# Changing a nanobody against a protein adenylyltransferase

The target is a protein adenylyltransferase from Euryarchaeota.

Target sequence: MIQKTQALKPKSSNNKKQIAIDFANSLNNLEIEKIILFGSVARGEDNEDSDIDILIVTFNIGDDLKIEDEIYGKTFDILLKTGEYLSVKMIDSEHYKQYINFSFYKNIEKDGILIG

Starting nanobody, numbered sequentially along the chain: EVQLLESGGGEVQPGGSLRLSCAASGFISSIIWMSWYRQAPGKQREWVSTINSGGRTGYAESVKGRFTISRDNAKNTLYLQMSSLRAEDTAVYYCAAGVRIRDSSGLLWFLGFDYWGQGTLVTVKP

Predicted complex (target, then binder):
């Protein structure tokens, strides 16, 4: 069935949030403590030129190289498929706790959205 | 850090060809992929093409078959060979680099596009 109003395709900031959620779901099989969407997309203040900012907190020291390679591959695949750039930062849980009072991490704790 | 400088823009007739270059300098060992983006007057930035360090490439649908991305690792230079140019290809073309680095402590790892060039203008004449 062809929709009569399909000619209008929305330019929605929600698309970036959904891309971030799908990315986080694709990492379910990895030893990741939490995945946090932050920055303008998390605050609902993004535009088409905004990056999708993601912090990944891994469990303690172990398979970091394996996790890094998987994340690299998935962010690259998303870039090739959608043109959307994911700005990903990774830190292990122990160092995240040590740095929680720094302004960068405080802002993430304040405004971030847990997505995985 | 990383500096990117685009060149090769100019005016060209429809159906013509042009090669853009992006010279990378600075801490280039951290670069894991490089991309071209473009922005036409009054429009939003649009992804054009990306190449990673292993040579894997991707293209926006609007440029597939007409544009070719390549990289000369010896010169640390990214290229965009554009052919069969059309009026809608008129834009400022930007080079971008994605990096993977650790902070000064060596413990924080990150991956992302952190560096952009100033752009080079391509005009396809009517």
């Amino acid at each position: 069935m062809i929709q009569k109003t399909q000619a209008l395709k929305p330019k929605s900031s929600n698309n970036k949030k959904q891309i971030a959620i799908d990315f986080a779901n694709s990492l379910n099989n990895l030893e990741i403590e939490k995945i946090i969407l932050f920055g303008s997309v998390a605050r609902g203040e993004d535009n088409e030129d905004s990056d999708i900012d993601i912090l990944i907190v891994t469990f303690n020291i172990g398979d970091d190289l394996k996790i890094e390679d998987e994340i690299y591959g998935k962010t690259f695949d998303i870039l090739l498929k959608t043109g959307e750039y994911l700005s990903v930062k990774m830190i292990d849980s122990e160092h995240y706790k040590q740095y929680i009072n720094f302004s960068f991490y405080k802002n993430i704790e304040k405004d971030g959205i847990l997505i995985g | 850090e990383v500096q990117l400088l685009e060149s090769g823009g100019g005016e060209v007739q429809p159906g013509g060809s042009l090669r853009l270059s992006c010279a990378a300098s600075g801490f280039i060992s951290s670069i894991i992929w490089m991309s071209w983006y473009r922005q036409a007057p009054g429009k939003q930035r649009e992804w054009v093409s990306t190449i990673n360090s292993g040579g894997r490439t991707g293209y926006a649908e609007s440029v597939k078959g007409r544009f070719t991305i390549s990289r000369d690792n010896a010169k640390n230079t990214l290229y965009l060979q554009m052919s069969s140019l059309r009026a809608e290809d008129t834009a400022v073309y930007y080079c971008a680099a994605g990096v993977r680095i650790r902070d000064s402590s060596g413990l924080l790892w990150f991956l992302g596009f952190d560096y952009w060039g100033q752009g080079t203008l391509v005009t396809v004449k009517p």

All structures and outcomes here come from computation, not experiment.

## R102N and F113H

Q: What happens when the binder takes R102N and F113H, both in CDR3?

A: The candidate ranks worse, so the starting nanobody remains the working design. Binder R102 has no stable partner, while F113 rests against target L79 and Y85. The candidate cannot be placed reliably, so its contacts offer no explanation.

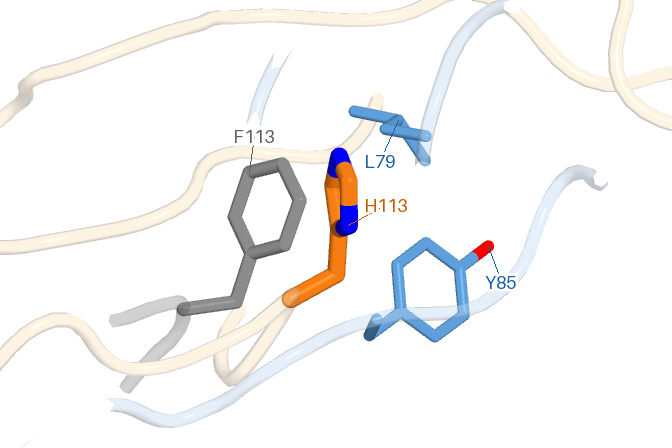
F113H beside target L79 and Y85, with the old side chain gray, the new one orange and target residues blue. Throughout, dashed lines are the polar contacts of just the one model drawn; some don't hold up in repeat predictions, and the text doesn't count them.

## R56M and G58L

Q: How do R56M and G58L in CDR2 fare?

A: They are expected to reduce affinity and are dropped. Binder R56 lies against target F76 and forms a salt bridge with D77, while binder G58 grazes target L80. Losing the charge or crowding the surface may hurt, but the new pose is too uncertain to tell.

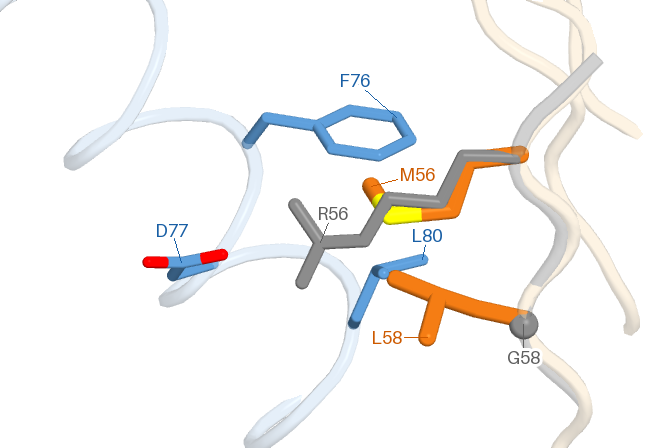
R56M and G58L in superimposed designs, with target F76, D77 and L80.

## L111G

Q: What does removing a CDR3 side chain with L111G do?

A: It is expected to enhance affinity and enters the working design. Binder L111 contacts target Y72 and shares a backbone hydrogen bond with V88, whereas glycine only brushes target L86 and S87. However, binder S105 now meets target Y99, and binder L108 meets target M90. Glycine's flexibility may let the loop settle more favorably.

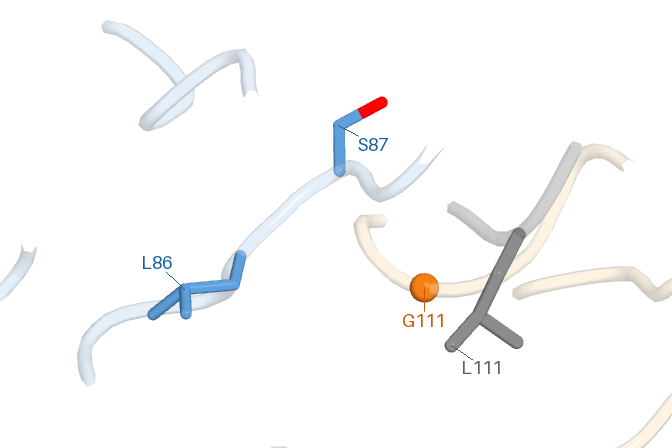
L111G in superimposed designs, with target L86 and S87.

## G112A

Q: What follows from adding a methyl group next door with G112A?

A: The ranking holds level, and glycine stays. Its backbone hydrogen bond with target L86 gives way to alanine's glancing contacts with target D51, L86 and S87, suggesting that this bond is dispensable.

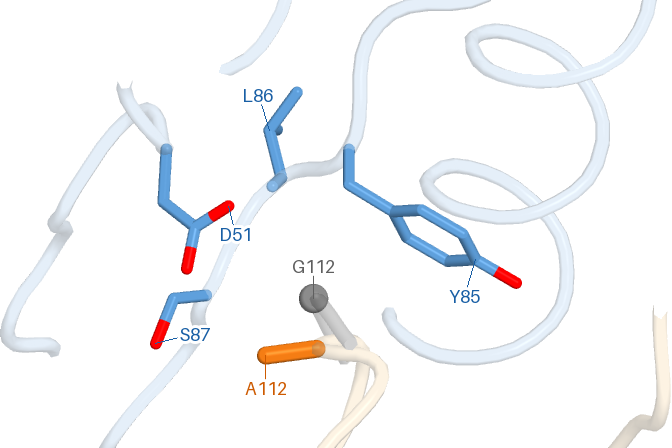
G112A with target D51, Y85, L86 and S87.

## W33F

Q: How does a smaller aromatic in CDR1, W33F, compare?

A: It ranks about the same and is not kept. Tryptophan spans target Y72, T75, F76 and L79, while phenylalanine meets F76 and Y85. Binder N52 also loses its hydrogen bond to target Y72. The new aromatic contact may offset these losses.

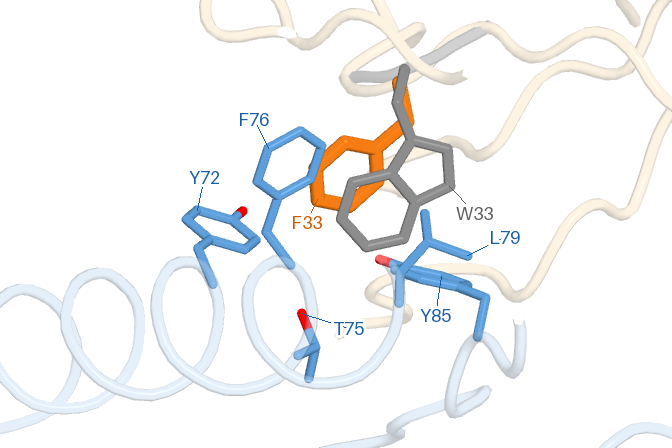
W33F with target Y72, T75, F76, L79 and Y85.

## W33Y and G58V

Q: What about W33Y in CDR1 with G58V in CDR2?

A: The pair ranks worse and is set aside. No dependable pose shows what replaces tryptophan's packing on the target helix around F76. Both candidates that enlarge binder G58 rank worse, hinting at limited room near target L80, though neither isolates that change.

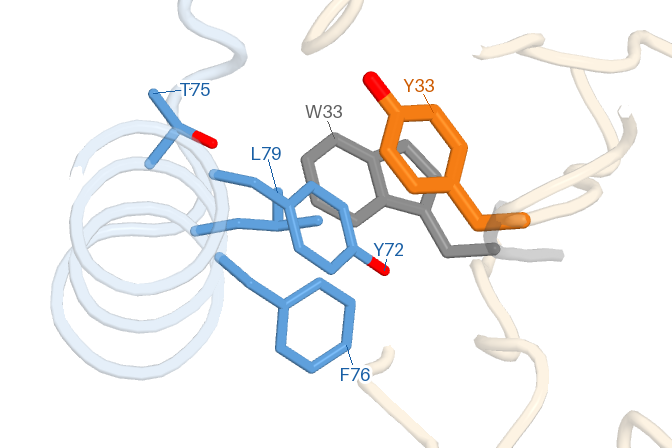
W33Y with target Y72, T75, F76 and L79.

## R56S and F113P

Q: Where does a candidate with R56S in CDR2 and F113P in CDR3 rank?

A: About level with the working design, which stands. Serine keeps target F76 but loses the salt bridge to D77, and proline keeps target Y85 but loses L79. Binder W33 and N52 let go of target Y72, while binder F110 gains target E68. The contacts do not clearly explain why these losses cost so little.

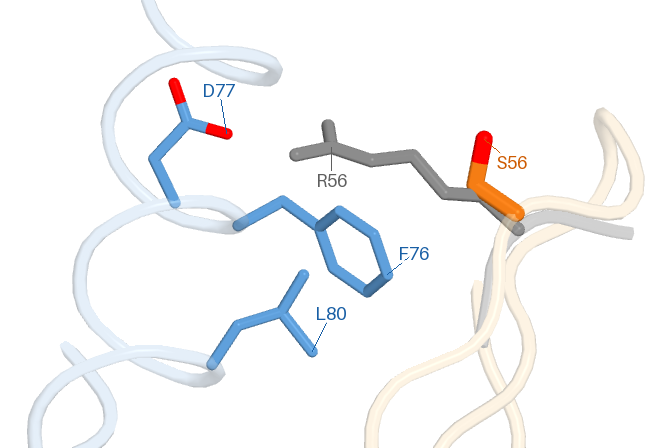
R56S with target F76, D77 and L80.

## G98S and W109S

Q: What comes of placing serines in CDR3 with G98S and W109S?

A: The candidate ranks far better and becomes the working design. Where binder W109 leans on target K89, serine hydrogen-bonds to it. Binder position 98 has no lasting target contact before or after, and binder N52 loses its hydrogen bond to target Y72. A small hydroxyl plausibly suits the charged lysine better than a bulky ring does, but S98 might also shape the binder's loop, so the credit belongs to the pair.

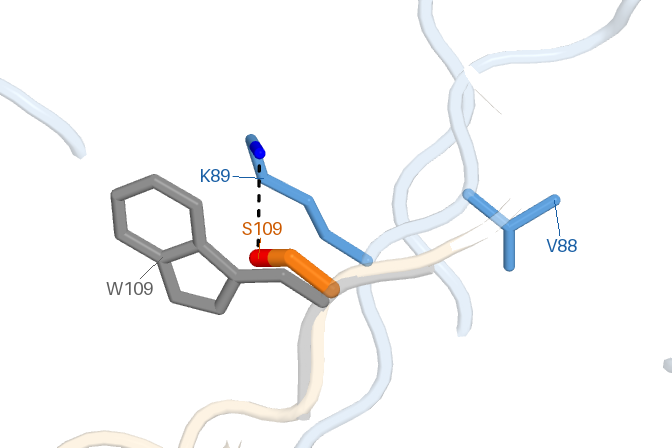
W109S with target V88 and K89.

## L107S and F110K

Q: How does CDR3 respond to the polar changes L107S and F110K?

A: They are expected to reduce affinity greatly and are discarded. Serine retains target K89 and I91 and hydrogen-bonds to the M90 backbone, but loses leucine's contact with target F104. Binder F110 nestles among target I71, Y72, V88 and M90, with a backbone bond to V88. Lysine keeps only Y72 of these and adds a hydrogen bond to target Y85.

Other contacts shift too, including a new salt bridge from binder D103 to target K89. The polar gains apparently cannot repay the lost hydrophobic packing.

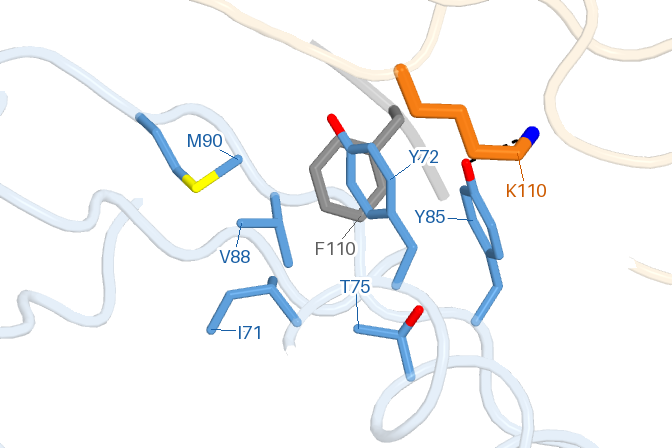
F110K with target I71, Y72, T75, Y85, V88 and M90.

## I32V and R56W

Q: What is the effect of I32V in CDR1 with R56W in CDR2?

A: The candidate ranks worse, and neither change is kept. Valine preserves isoleucine's contacts with target Y72. Tryptophan stays on target F76 but gives up L80 and the D77 salt bridge, and binder W33 loses target L79. These losses may outweigh gains elsewhere, although the R56S candidate sheds the same bridge without falling behind.

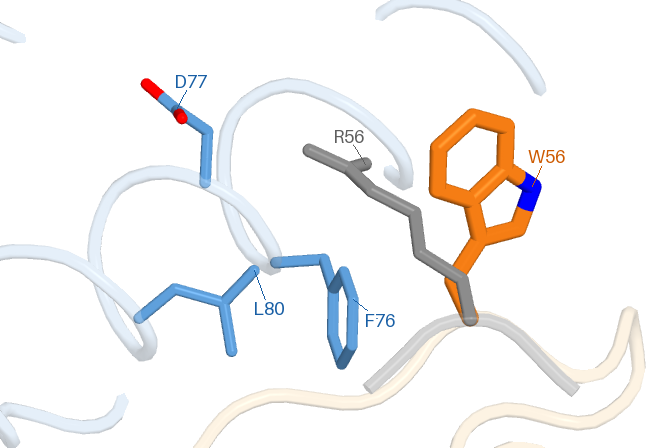
R56W with target F76, D77 and L80.

## S109Y

Q: What if S109Y puts this CDR3 hydroxyl on an aromatic ring?

A: The change is expected to reduce affinity, so serine stays. Tyrosine lies against target K89, as tryptophan does, without serine's hydrogen bond. This isolated change supports the inference that the lysine favors a small polar partner.

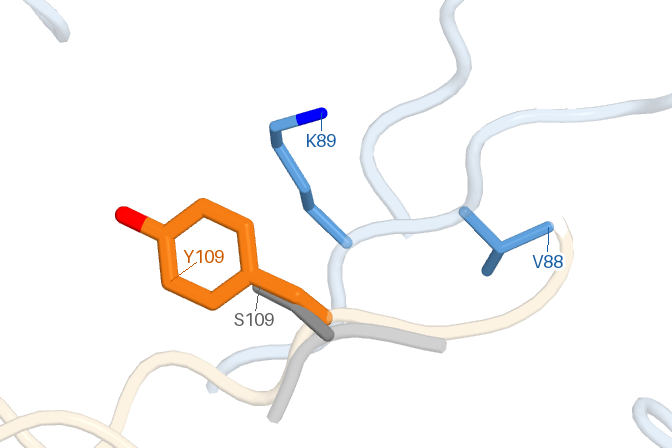
S109Y with target V88 and K89.

## W33F and F113P

Q: How do W33F in CDR1 and F113P in CDR3 perform together?

A: They are expected to enhance affinity, and both join the working design. Both positions release target L79, and binder position 33 also leaves target Y72 and T75 while keeping F76. Binder F33 and P113 now meet target Y85, which gains a hydrogen bond from binder S35. Binder R100 trades its salt bridge with target E68 for packing against Y72.

A closer fit around target Y85 may explain the gain. Each change appears earlier in a level-ranking candidate, so the benefit may depend on their pairing or on the serines added since.

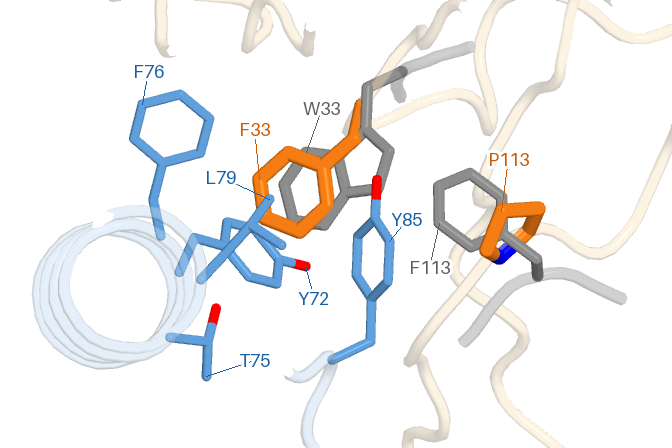
W33F and F113P with target Y72, T75, F76, L79 and Y85.

## S104F

Q: What does an added ring in CDR3, S104F, do?

A: Predicted affinity is essentially unchanged, and serine remains. Serine only skims target Y99, whereas phenylalanine sits against target Y99 and F102. The added contact brings no evident benefit.

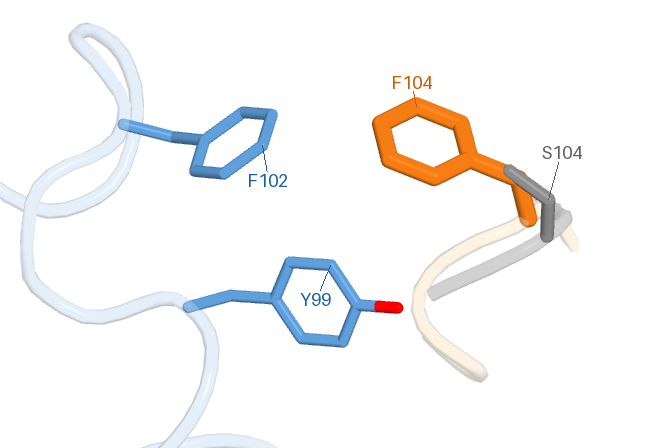
S104F with target Y99 and F102.

## R102K and F110R

Q: How do R102K and F110R in CDR3 rank?

A: Far worse, so the working design stands. Lysine loses binder R102's salt bridge to target E68 and merely grazes target D63. Binder R110 and R100 bridge to that glutamate instead. R110 keeps the backbone bond with target V88 but loses phenylalanine's packing against target I71, Y72, T75 and V88. As with F110K, charge seems a poor substitute for a ring on this largely nonpolar patch, though neither change is tested alone.

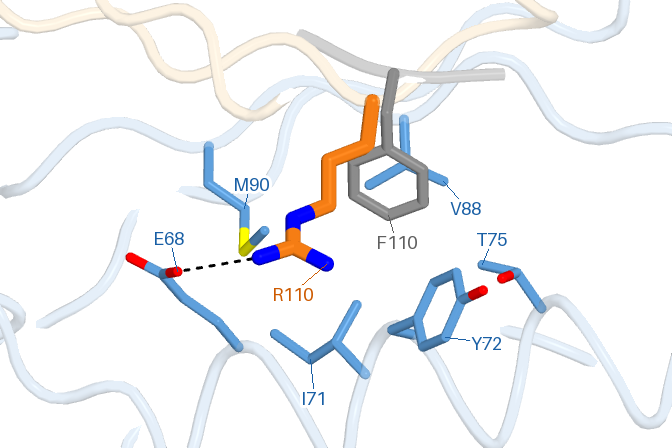
F110R with target E68, I71, Y72, T75, V88 and M90.

## I32M and R102H

Q: What results from I32M in CDR1 with R102H in CDR3?

A: The pair is expected to reduce affinity sharply and is dropped. Methionine, like isoleucine, contacts target Y72. Histidine loses the salt bridge to target E68, which binder R100 takes up, and binder N52 leaves target F76. Arginine's reach and charge may matter at binder position 102, but methionine's share of the loss is unknown.

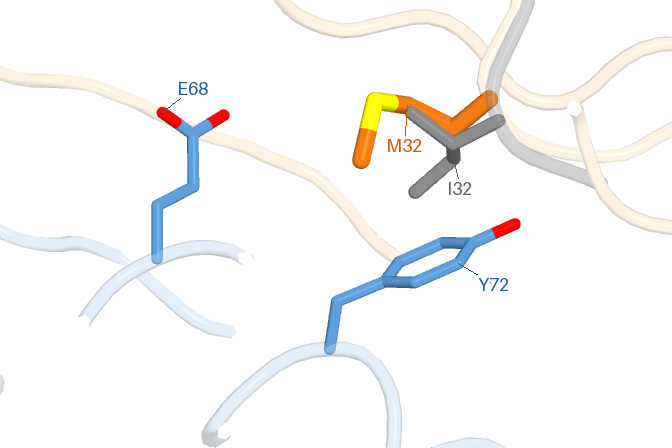
I32M with target E68 and Y72.

## L108Y

Q: How does L108Y in CDR3 compare?

A: It ranks worse, and leucine is retained. Tyrosine preserves the packing and backbone bond with target M90 but loses target E68. Binder R100 again replaces R102 at that glutamate, and binder F110 loses its packing against target V88. The larger ring may disturb its neighbors in the loop.

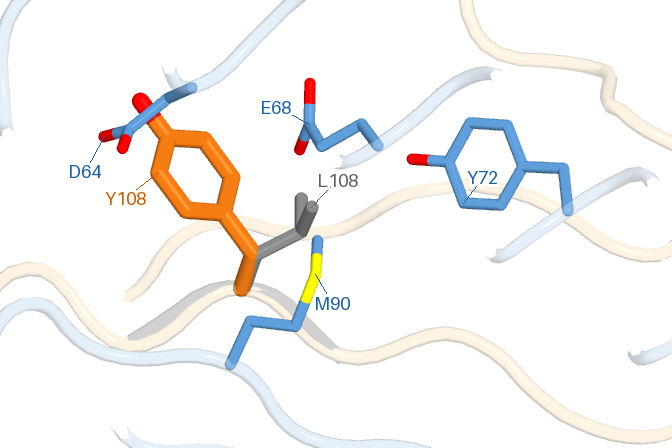
L108Y with target D64, E68, Y72 and M90.

## S105I and F110Y

Q: What happens with S105I and F110Y in CDR3?

A: The ranking hardly moves, and neither is adopted. Isoleucine keeps target Y99 and replaces serine's hydrogen bond to target Y105 with packing. Tyrosine keeps most of phenylalanine's contacts, exchanges target I71 for M90, and hydrogen-bonds to target T75. The site appears to tolerate a hydroxyl when the ring remains.

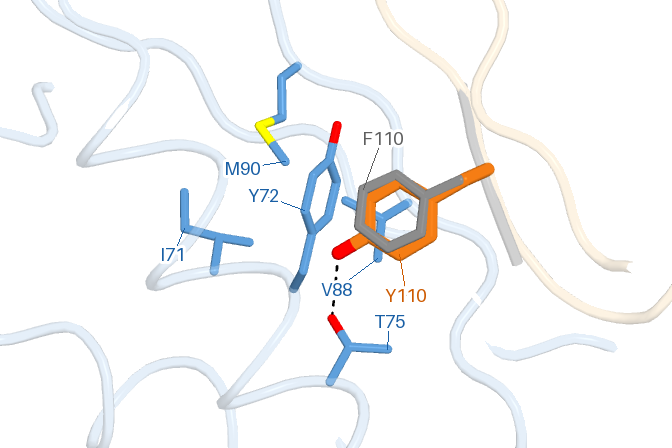
F110Y with target I71, Y72, T75, V88 and M90.

## F33W and G111S

Q: Where do F33W in CDR1 and G111S in CDR3 leave the binder?

A: It ranks worse, and both changes are set aside. Tryptophan adds target T75 and L79 to phenylalanine's contacts. Serine rests against target S87 and hydrogen-bonds through its backbone to Y85, residues that glycine only brushes. Meanwhile binder R102 cedes target E68 to binder R100. The local gains do not explain the result, but losing glycine's flexibility may strain the loop.

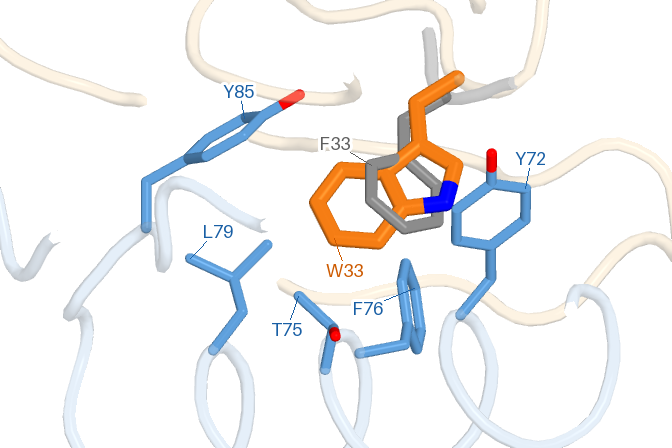
F33W with target Y72, T75, F76, L79 and Y85.

## W33F, G98S, W109S, L111G and F113P together

The best design carries these changes and ranks far better than the starting nanobody. Its interface is predicted with moderate confidence.

Final sequence: EVQLLESGGGEVQPGGSLRLSCAASGFISSIIFMSWYRQAPGKQREWVSTINSGGRTGYAESVKGRFTISRDNAKNTLYLQMSSLRAEDTAVYYCAASVRIRDSSGLLSFGGPDYWGQGTLVTVKP

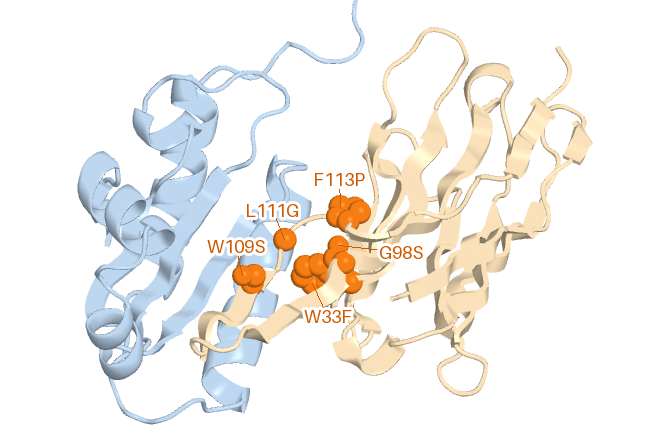
The whole final complex, with the target pale blue, the binder pale orange and side chains that differ from the start as orange spheres.

## What the predictions favor

Along the target's strand, the predictions favor a CDR3 that makes backbone hydrogen bonds, from binder L108 to target M90 and from binder F110 to target V88. They favor an aromatic ring at binder position 110, a small hydrogen-bonding side chain at 109 facing target K89, and glycine at 111. Binder L107 adds hydrophobic contact with target I91 and F104.

Around target Y85, the favored binder combination is F33 and P113, supported by S35, Y37 and T50. On the neighboring helix, target Y72 is covered by binder I32 and R100, and target F76 by binder F33 and CDR2. Binder R102 and R56 pair with target E68 and D77 respectively, though the latter bridge appears less essential.

The predictions disfavor tyrosine at binder position 108 and bulky rings at 109. Paired changes also suggest avoiding positive charge at 110, larger residues at 58 and replacement of R102. Extra contacts alone do not reliably enhance predicted affinity, and a smaller side chain can serve better, perhaps by letting the rest of the loop fit.